The target was RimI from Amycolatopsis, an acetylase of ribosomal protein S18. The site combined a helical stretch and its adjoining loops with a neighbouring patch of strands and loop, and it offered both charged and nonpolar side chains.

Target sequence: MVHVRRLTPDDARVLREIRLRALTETPENFGSLAAVERAKPDDEWRDWLRDRAWFAAFDDEDVAVALVCGWPAEREWLVFSMWVAPQARGRGVAVRLMDAVREAAEEAGAEAIGLHVFEGNDRARRVYERLGFVHTGESEVIAGKGRRNRMRLALTRE

Starting design, a 94-residue minibinder: SYREKLIKELEKIKELEKDDEKRVKLIDKTIDDLRKAKTDKELTKIAYSFLSKFVASYGGGFQAYAYPLLKNKPGVLKSLLIIADLVVELRENN

Predicted structure:
Amino acid sequence: MVHVRRLTPDDARVLREIRLRALTETPENFGSLAAVERAKPDDEWRDWLRDRAWFAAFDDEDVAVALVCGWPAEREWLVFSMWVAPQARGRGVAVRLMDAVREAAEEAGAEAIGLHVFEGNDRARRVYERLGFVHTGESEVIAGKGRRNRMRLALTRE
Amino acid sequence: SYREKLIKELEKIKELEKDDEKRVKLIDKTIDDLRKAKTDKELTKIAYSFLSKFVASYGGGFQAYAYPLLKNKPGVLKSLLIIADLVVELRENN
């Protein structure tokens, strides 16, 4: 069983620890990003928490097992930084985190939430499709990473 | 001193990136700012800002996408890691 909660600026150390663990557990490509985030000062972490909607999932031992960031905007929030620890995958944790972002976006009056999925990540794409996200037809190639597709979920609550 | 160690690594990166005018300009500005800094806290902010901007320049403005290109520049990456370690030390000493 996991507990999902929104992180506040007082959670700067918590977010830093989760992010650094997520970066070390993610496949190749993160040596330079991990270094930058390890060096990030506390006031920069507090700014991230203040300016963005970060949600984390914790297990019964209060160990973080998942993280997501919602980037607020007037019409369409963007979702970034989804991470689910290997031992928590396949247990609906990503769905619960996305629900938290969706609820926050709805409360703020946004019309939609959007995200990007790299081609080849069929597991993530299928999760988002079950949540009601649809491919917008927009895509772009990211140098060194491949093609990512934009998906969008229209918010129907008021 | 931390200032001297930071500038030393920045100069190494500058030589390795000498044909990239935008990156050289960023490095030169960073060195100038470090020379003007009066406190370790100022050194920390200047060096962190450099890391953030410089790494993002390899990912089309996104740090998360930088490593596939940076891994092919091991000398640059080595100096970036040393700078990050120095920034951590500065933060821990404040």
């Amino acid at each position: 069983m996991v507990h999902v909660r929104r992180l506040t600026p007082d959670d700067a150390r918590v977010l830093r620890e989760i992010r650094l663990r997520a970066l070390t557990e993610t496949p190749e490509n993160f040596g330079s990003l991990a270094a930058v985030e390890r060096a990030k000062p506390d006031d920069e972490w507090r700014d991230w928490l203040r300016d963005r909607a970060w949600f984390a999932a914790f297990d019964d031992e209060d160990v973080a097992v998942a993280l997501v960031c919602g980037w607020p905007a007037e019409r369409e929030w963007l979702v970034f930084s989804m991470w689910v620890a290997p031992q928590a995958r396949g247990r609906g944790v990503a769905v619960r985190l996305m629900d938290a972002v969706r609820e926050a976006a709805e409360e703020a009056g946004a019309e939609a939430i959007g995200l990007h999925v790299f081609e080849g990540n069929d597991r993530a794409r299928r999760v988002y499709e079950r949540l009601g996200f649809v491919h917008t037809g927009e895509s772009e190639v990211i140098a060194g990473k491949g093609r990512r597709n934009r998906m969008r979920l229209a918010l129907t609550r008021e | 001193s931390y200032r001297e160690k930071l500038i030393k690594e920045l100069e190494k990166i500058k030589e390795l990136e000498k044909d990239d005018e935008k990156r050289v300009k960023l490095i030169d500005k960073t060195i100038d700012d470090l020379r003007k800094a009066k406190t370790d806290k100022e050194l920390t902010k200047i060096a962190y800002s450099f890391l953030s901007k410089f790494v993002a320049s390899y990912g089309g403005g996104f740090q998360a996408y930088a490593y596939p290109l940076l891994k092919n520049k091991p000398g640059v990456l080595k100096s970036l890691l040393i700078i990050a370690d120095l920034v951590v030390e500065l933060r821990e000493n404040n």

All structures and effects described here came from computation, and none was measured in an experiment.

In the starting model, the binder's third and fifth helices lay against the target between A35 and E44. A binder loop and the fourth helix reached the target around N29, F118 and I142 to R148. Each mutant was made from the incumbent, the best design up to that point, and compared with it.

S52K replaced a serine on the binder's third helix that only grazed target V36. Predicted affinity was far higher, and this mutant became the incumbent. The lysine formed a salt bridge with target E44, probably because it supplied both the reach and the charge that serine lacked. The binder also shifted: its Y48 traded a hydrogen bond to target K40 for one to E44, and its Q63 and A64 met target A143.

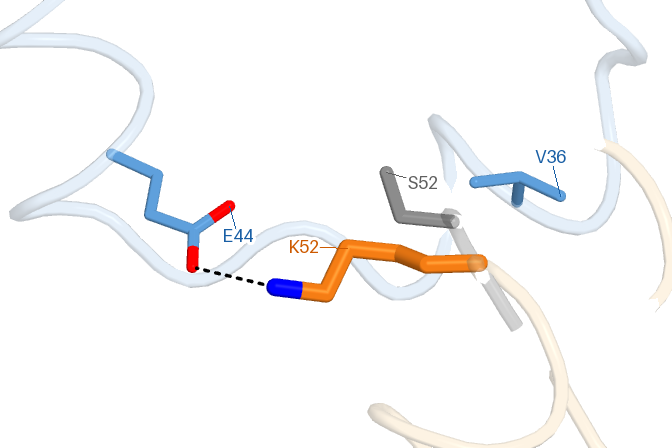
S52K beside target V36 and E44, with the old side chain gray, the new one orange and target residues blue. Only one of the repeated predictions is pictured each time, with dashes for its possible hydrogen bonds; the discussion ignores those that don't recur across predictions.

Y65T changed a loop tyrosine that rested against target N29, F30, G31, F118, I142 and K145 and shared a backbone hydrogen bond with A143. The change was expected to hurt. Threonine reached only I142 and A143, and neighbouring binder residues lost contacts too. It seemed too short to span the two sides of the site as the ring had.

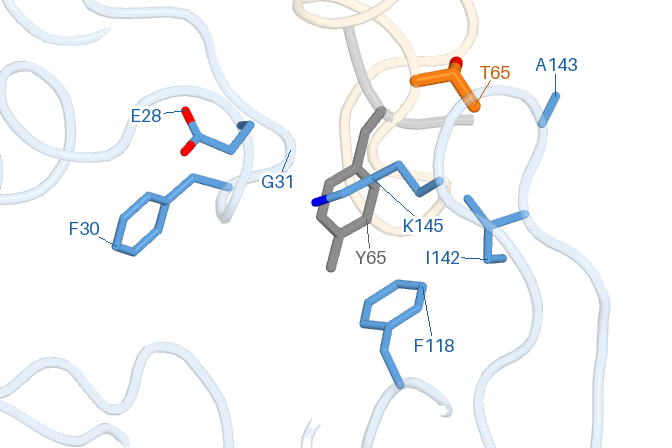
Y65T among target residues including F30, F118, I142 and A143.

Y65L put leucine in place of the same bridging ring. This mutant was also expected to be a weaker binder. Leucine kept only target I142, and the loop's backbone bonds to target A143 disappeared, suggesting that hydrophobic character alone was not enough.

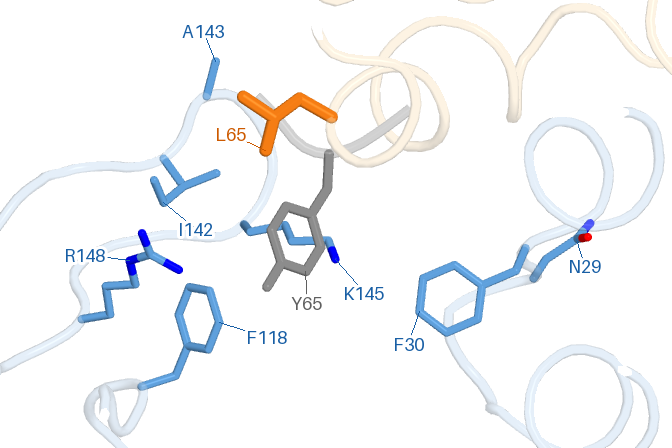
Y65L with nearby target residues including N29, F30, F118 and I142.

Y65M offered a long, flexible side chain to the surface that tyrosine covered, from target N29 to K145. Predicted affinity fell. Methionine nevertheless retained target N29, F30, F118, I142 and K145, although the G31 contact and the backbone bond to A143 were lost. Since reach was largely preserved, the ring's flat, rigid shape may have mattered as well.

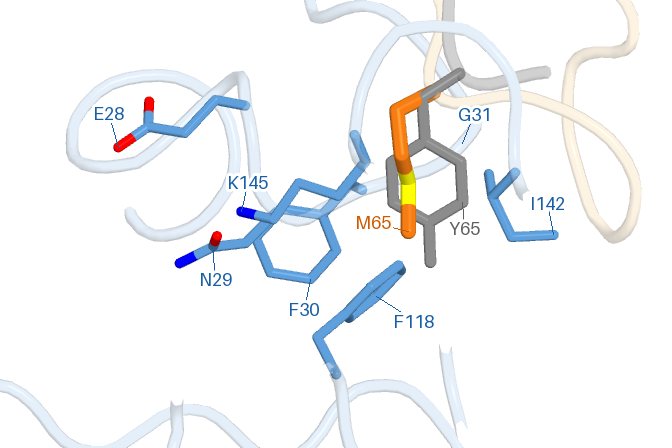
Y65M amid target residues including N29, F30, F118, I142 and K145.

Y65V exchanged the tyrosine, with its broad set of contacts, for a small branched residue. A weaker binder was expected. Valine merely brushed target A143, and binder A66 came away from target L33. Like the similarly shaped threonine, it probably left the ring's space unfilled.

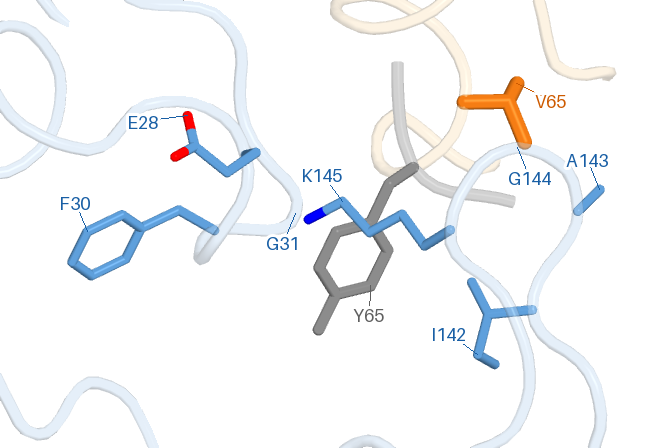
Y65V near target residues including F30, I142, A143 and K145.

D85Q removed the charge from a fifth-helix aspartate that formed a salt bridge with target R38. Predicted affinity was lower than the incumbent's. Glutamine found no lasting partner on the target, so a neutral amide was apparently a poor substitute for a carboxylate beside this arginine.

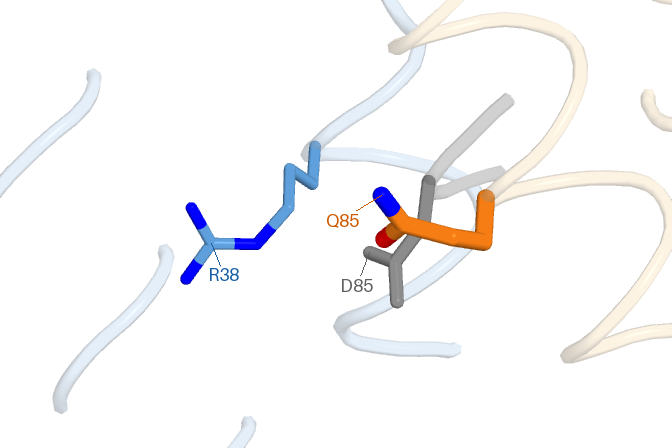
D85Q and target R38.

L69R altered a fourth-helix leucine that lay against target G144. The change was expected to make little difference, and leucine stayed. Arginine only skimmed target A143, while the binder loop lost its backbone bonds to that residue, which suggested that those bonds were not decisive.

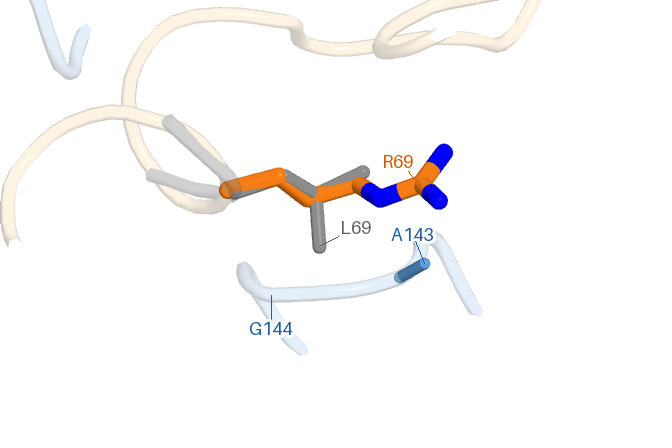
L69R next to target A143 and G144.

L51Y enlarged a third-helix leucine that made glancing contact with target A35, V36 and A39. The mutant was expected to be a much weaker binder. Tyrosine settled against V36, but the binder moved, separating its V55 from target L33 and its Q63 and A64 from target A143. The ring may have been too bulky for the gap between the helices.

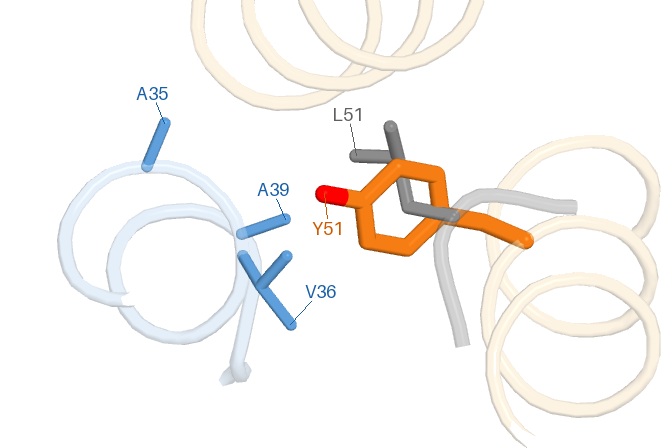
L51Y facing target A35, V36 and A39.

V87W+R91L changed two residues on the fifth helix. The valine had touched target A39, while the arginine had hydrogen-bonded to the A39 backbone and leaned on target P41. Predicted affinity dropped sharply. The binder could not be placed reliably, so there were no new contacts to interpret. Crowding by tryptophan and loss of the arginine's hydrogen bond were both plausible causes, but neither change was tested alone.

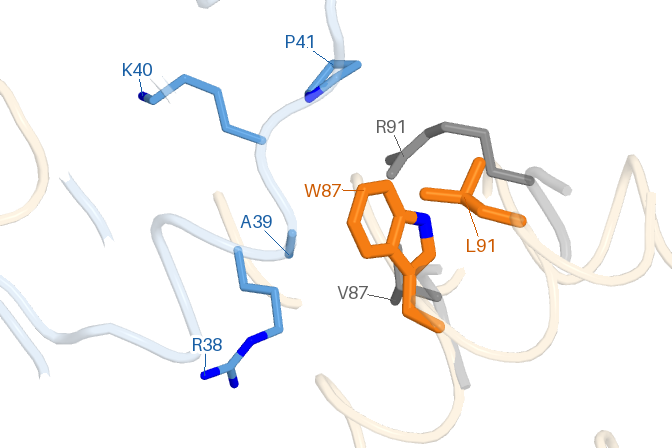
V87W+R91L with target R38, A39, K40 and P41.

Y65N brought a small polar amide to the position where tyrosine spanned target F30, F118 and their neighbours. It was expected to hurt. Asparagine had only marginal contact with target G31, A143 and K145, and binder P68 lost target E28. An ability to form hydrogen bonds apparently did not make up for the missing ring.

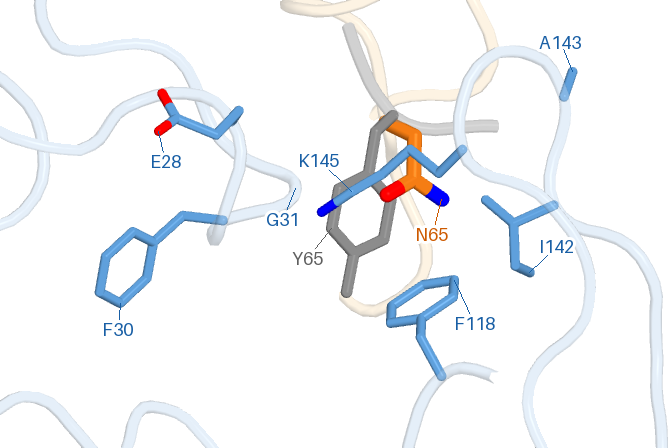
Y65N among target residues including E28, G31, A143 and K145.

L81D placed an acid on the fifth helix, where leucine had rested on target A35. This mutant was expected to be a stronger binder, and L81D was carried forward with S52K. Aspartate made a salt bridge and a backbone hydrogen bond with target R38, joining binder D85 at that arginine. The added pairing probably outweighed the loss of the leucine's packing and of the loop's contacts with target A143.

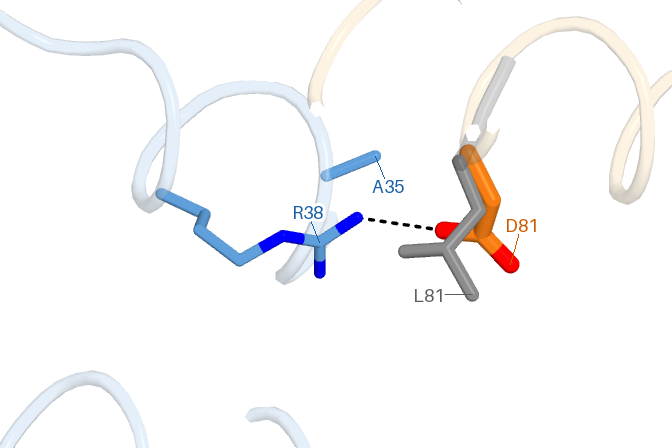
L81D beside target A35 and R38.

Y48I replaced a third-helix tyrosine that lay along target A39, K40, P41 and E44 and hydrogen-bonded to E44. Predicted affinity was about the same, so the incumbent stood. Isoleucine touched only P41, but the binder loop regained its contacts with target A143. These may have offset the loss, or the tyrosine may have contributed less than its contacts implied.

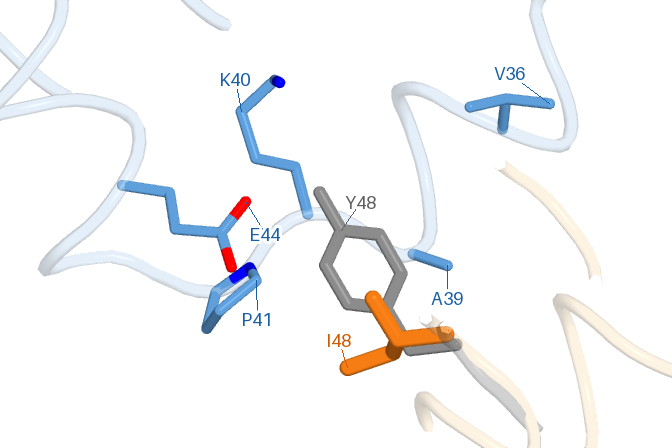
Y48I with target V36, A39, K40, P41 and E44.

Q63P substituted proline for a loop glutamine that scarcely reached target R148. It was expected neither to help nor to hurt, and was not kept. Proline made only faint contact with target G31, F80 and R148, consistent with a peripheral position where neither side chain did much.

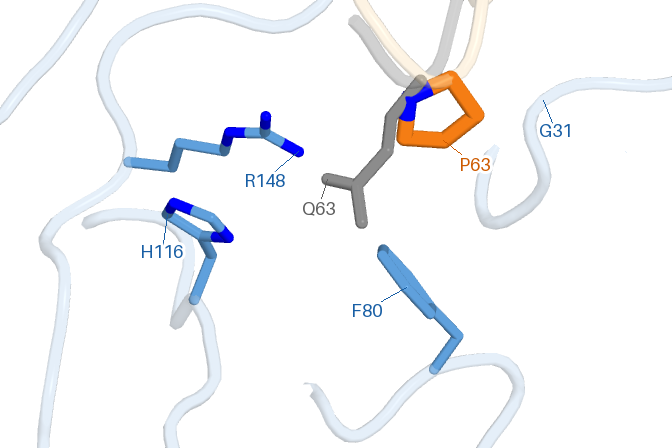
Q63P near target G31, F80, H116 and R148.

F62Y+L90I combined conservative changes in the loop and the fifth helix, at positions with no persistent target contact. Predicted affinity rose, and both changes entered the incumbent. Neither new residue engaged the target steadily either, so the contacts did not explain the gain. An effect on the binder's own conformation was possible, but it could not be assigned to either change.

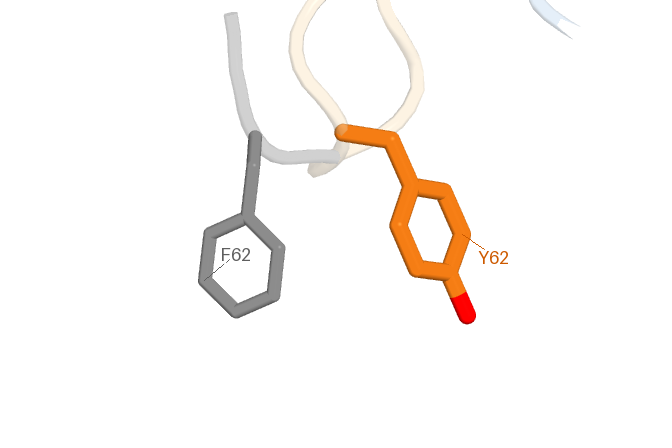
F62Y, with no target residue close enough to be drawn.

Y65N was then made in this updated incumbent, where the tyrosine still contacted target N29, F30, G31, F118, I142 and K145. Once more, the mutant was expected to bind more weakly. Asparagine retained only I142. Binder A64, A66 and Y67 gained backbone hydrogen bonds with target G31, but these apparently could not replace the aromatic packing.

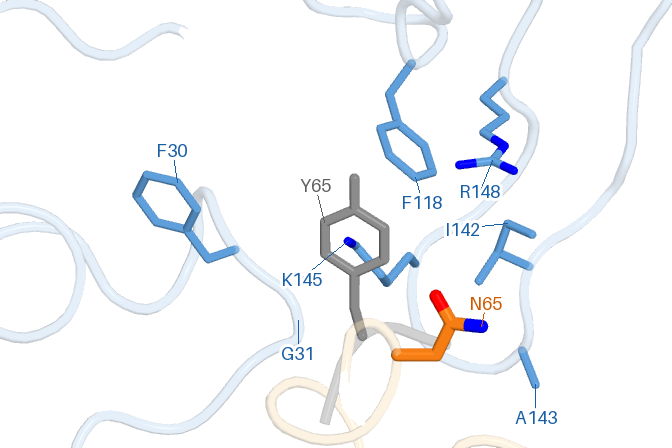
Y65N with target residues including F30, G31, F118 and I142.

Y67F removed the hydroxyl from a fourth-helix tyrosine that sat against target P27, E28 and L33. Predicted affinity was essentially unchanged, and tyrosine was retained. Phenylalanine touched the same residues, suggesting that the ring did the work and the hydroxyl was dispensable.

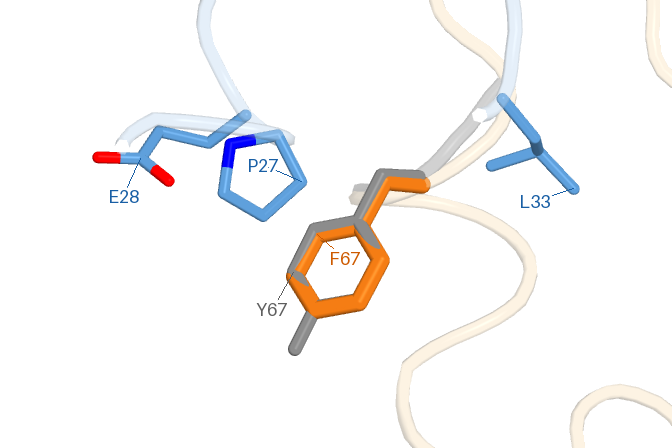
Y67F against target P27, E28 and L33.

D81P replaced the aspartate that held target R38 through a salt bridge and a backbone hydrogen bond. The change was expected to hurt. Proline lost both interactions and rested on target A35, as leucine had earlier. It may also have strained the helix, but the simplest reading of both nonpolar residues was that they lacked the charge to pair with R38.

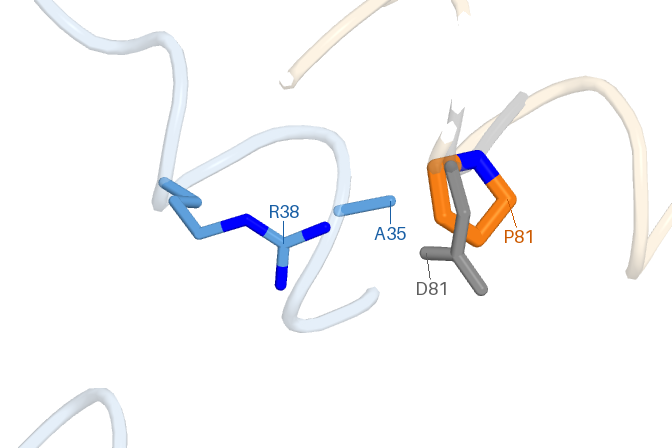
D81P beside target A35 and R38.

Y67K put a flexible, positively charged side chain in place of the ring that covered target P27, E28 and L33. Predicted affinity was far lower. Lysine hydrogen-bonded to the backbone of target P27 and S32 and touched P27, G31 and L33, but binder Y65 lost its hold on target N29, F30 and K145. The ring at position 67 therefore probably helped to seat Y65, a role that the new polar contacts did not fill.

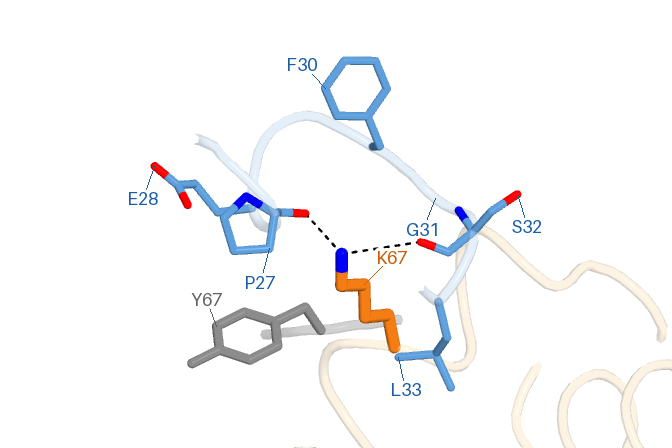
Y67K among target P27, E28, F30, G31, S32 and L33.

The best design overall was S52K+F62Y+L81D+L90I. It was expected to be a much stronger binder than the starting design, and its interface was modelled with confidence.

Final sequence: SYREKLIKELEKIKELEKDDEKRVKLIDKTIDDLRKAKTDKELTKIAYSFLKKFVASYGGGYQAYAYPLLKNKPGVLKSLDIIADLVVEIRENN

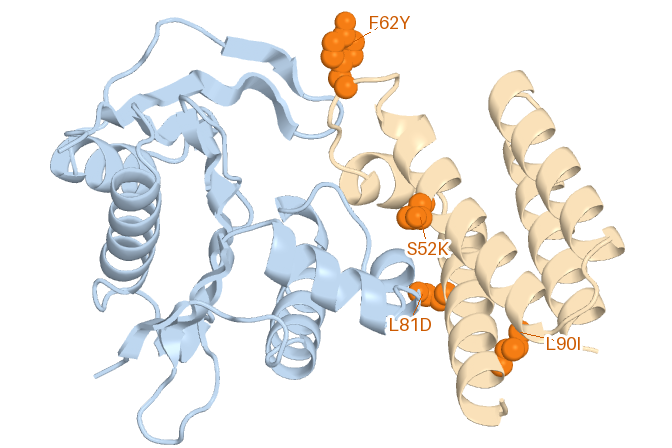
The whole final complex, with the target pale blue, the binder pale orange and the side chains changed by S52K+F62Y+L81D+L90I as orange spheres.

Taken together, the predictions favored a binder that matched the charges on the target's helical stretch and laid aromatic rings on the surface beside it. The preferred charges were a lysine at binder position 52, facing target E44, and aspartates at 81 and 85, facing target R38. At binder position 65, tyrosine linked the target's N29 to G31 segment with F118, I142 and K145, and it outperformed every replacement, although no other aromatic residue was tried. Position 67 accepted either tyrosine or phenylalanine against target P27, E28 and L33. Binder Y62 and I90 were favored as a pair for reasons that remained unclear, while positions 48, 63 and 69 tolerated the one substitution tried at each.

The predictions argued against giving up the ring at binder position 65, placing lysine at 67, neutralizing either aspartate or enlarging L51 to tyrosine. They also favored keeping binder V87 and R91, near target A39 and P41, over the combination of tryptophan and leucine. Additional backbone hydrogen bonds did not rescue mutants that had lost the aromatic packing.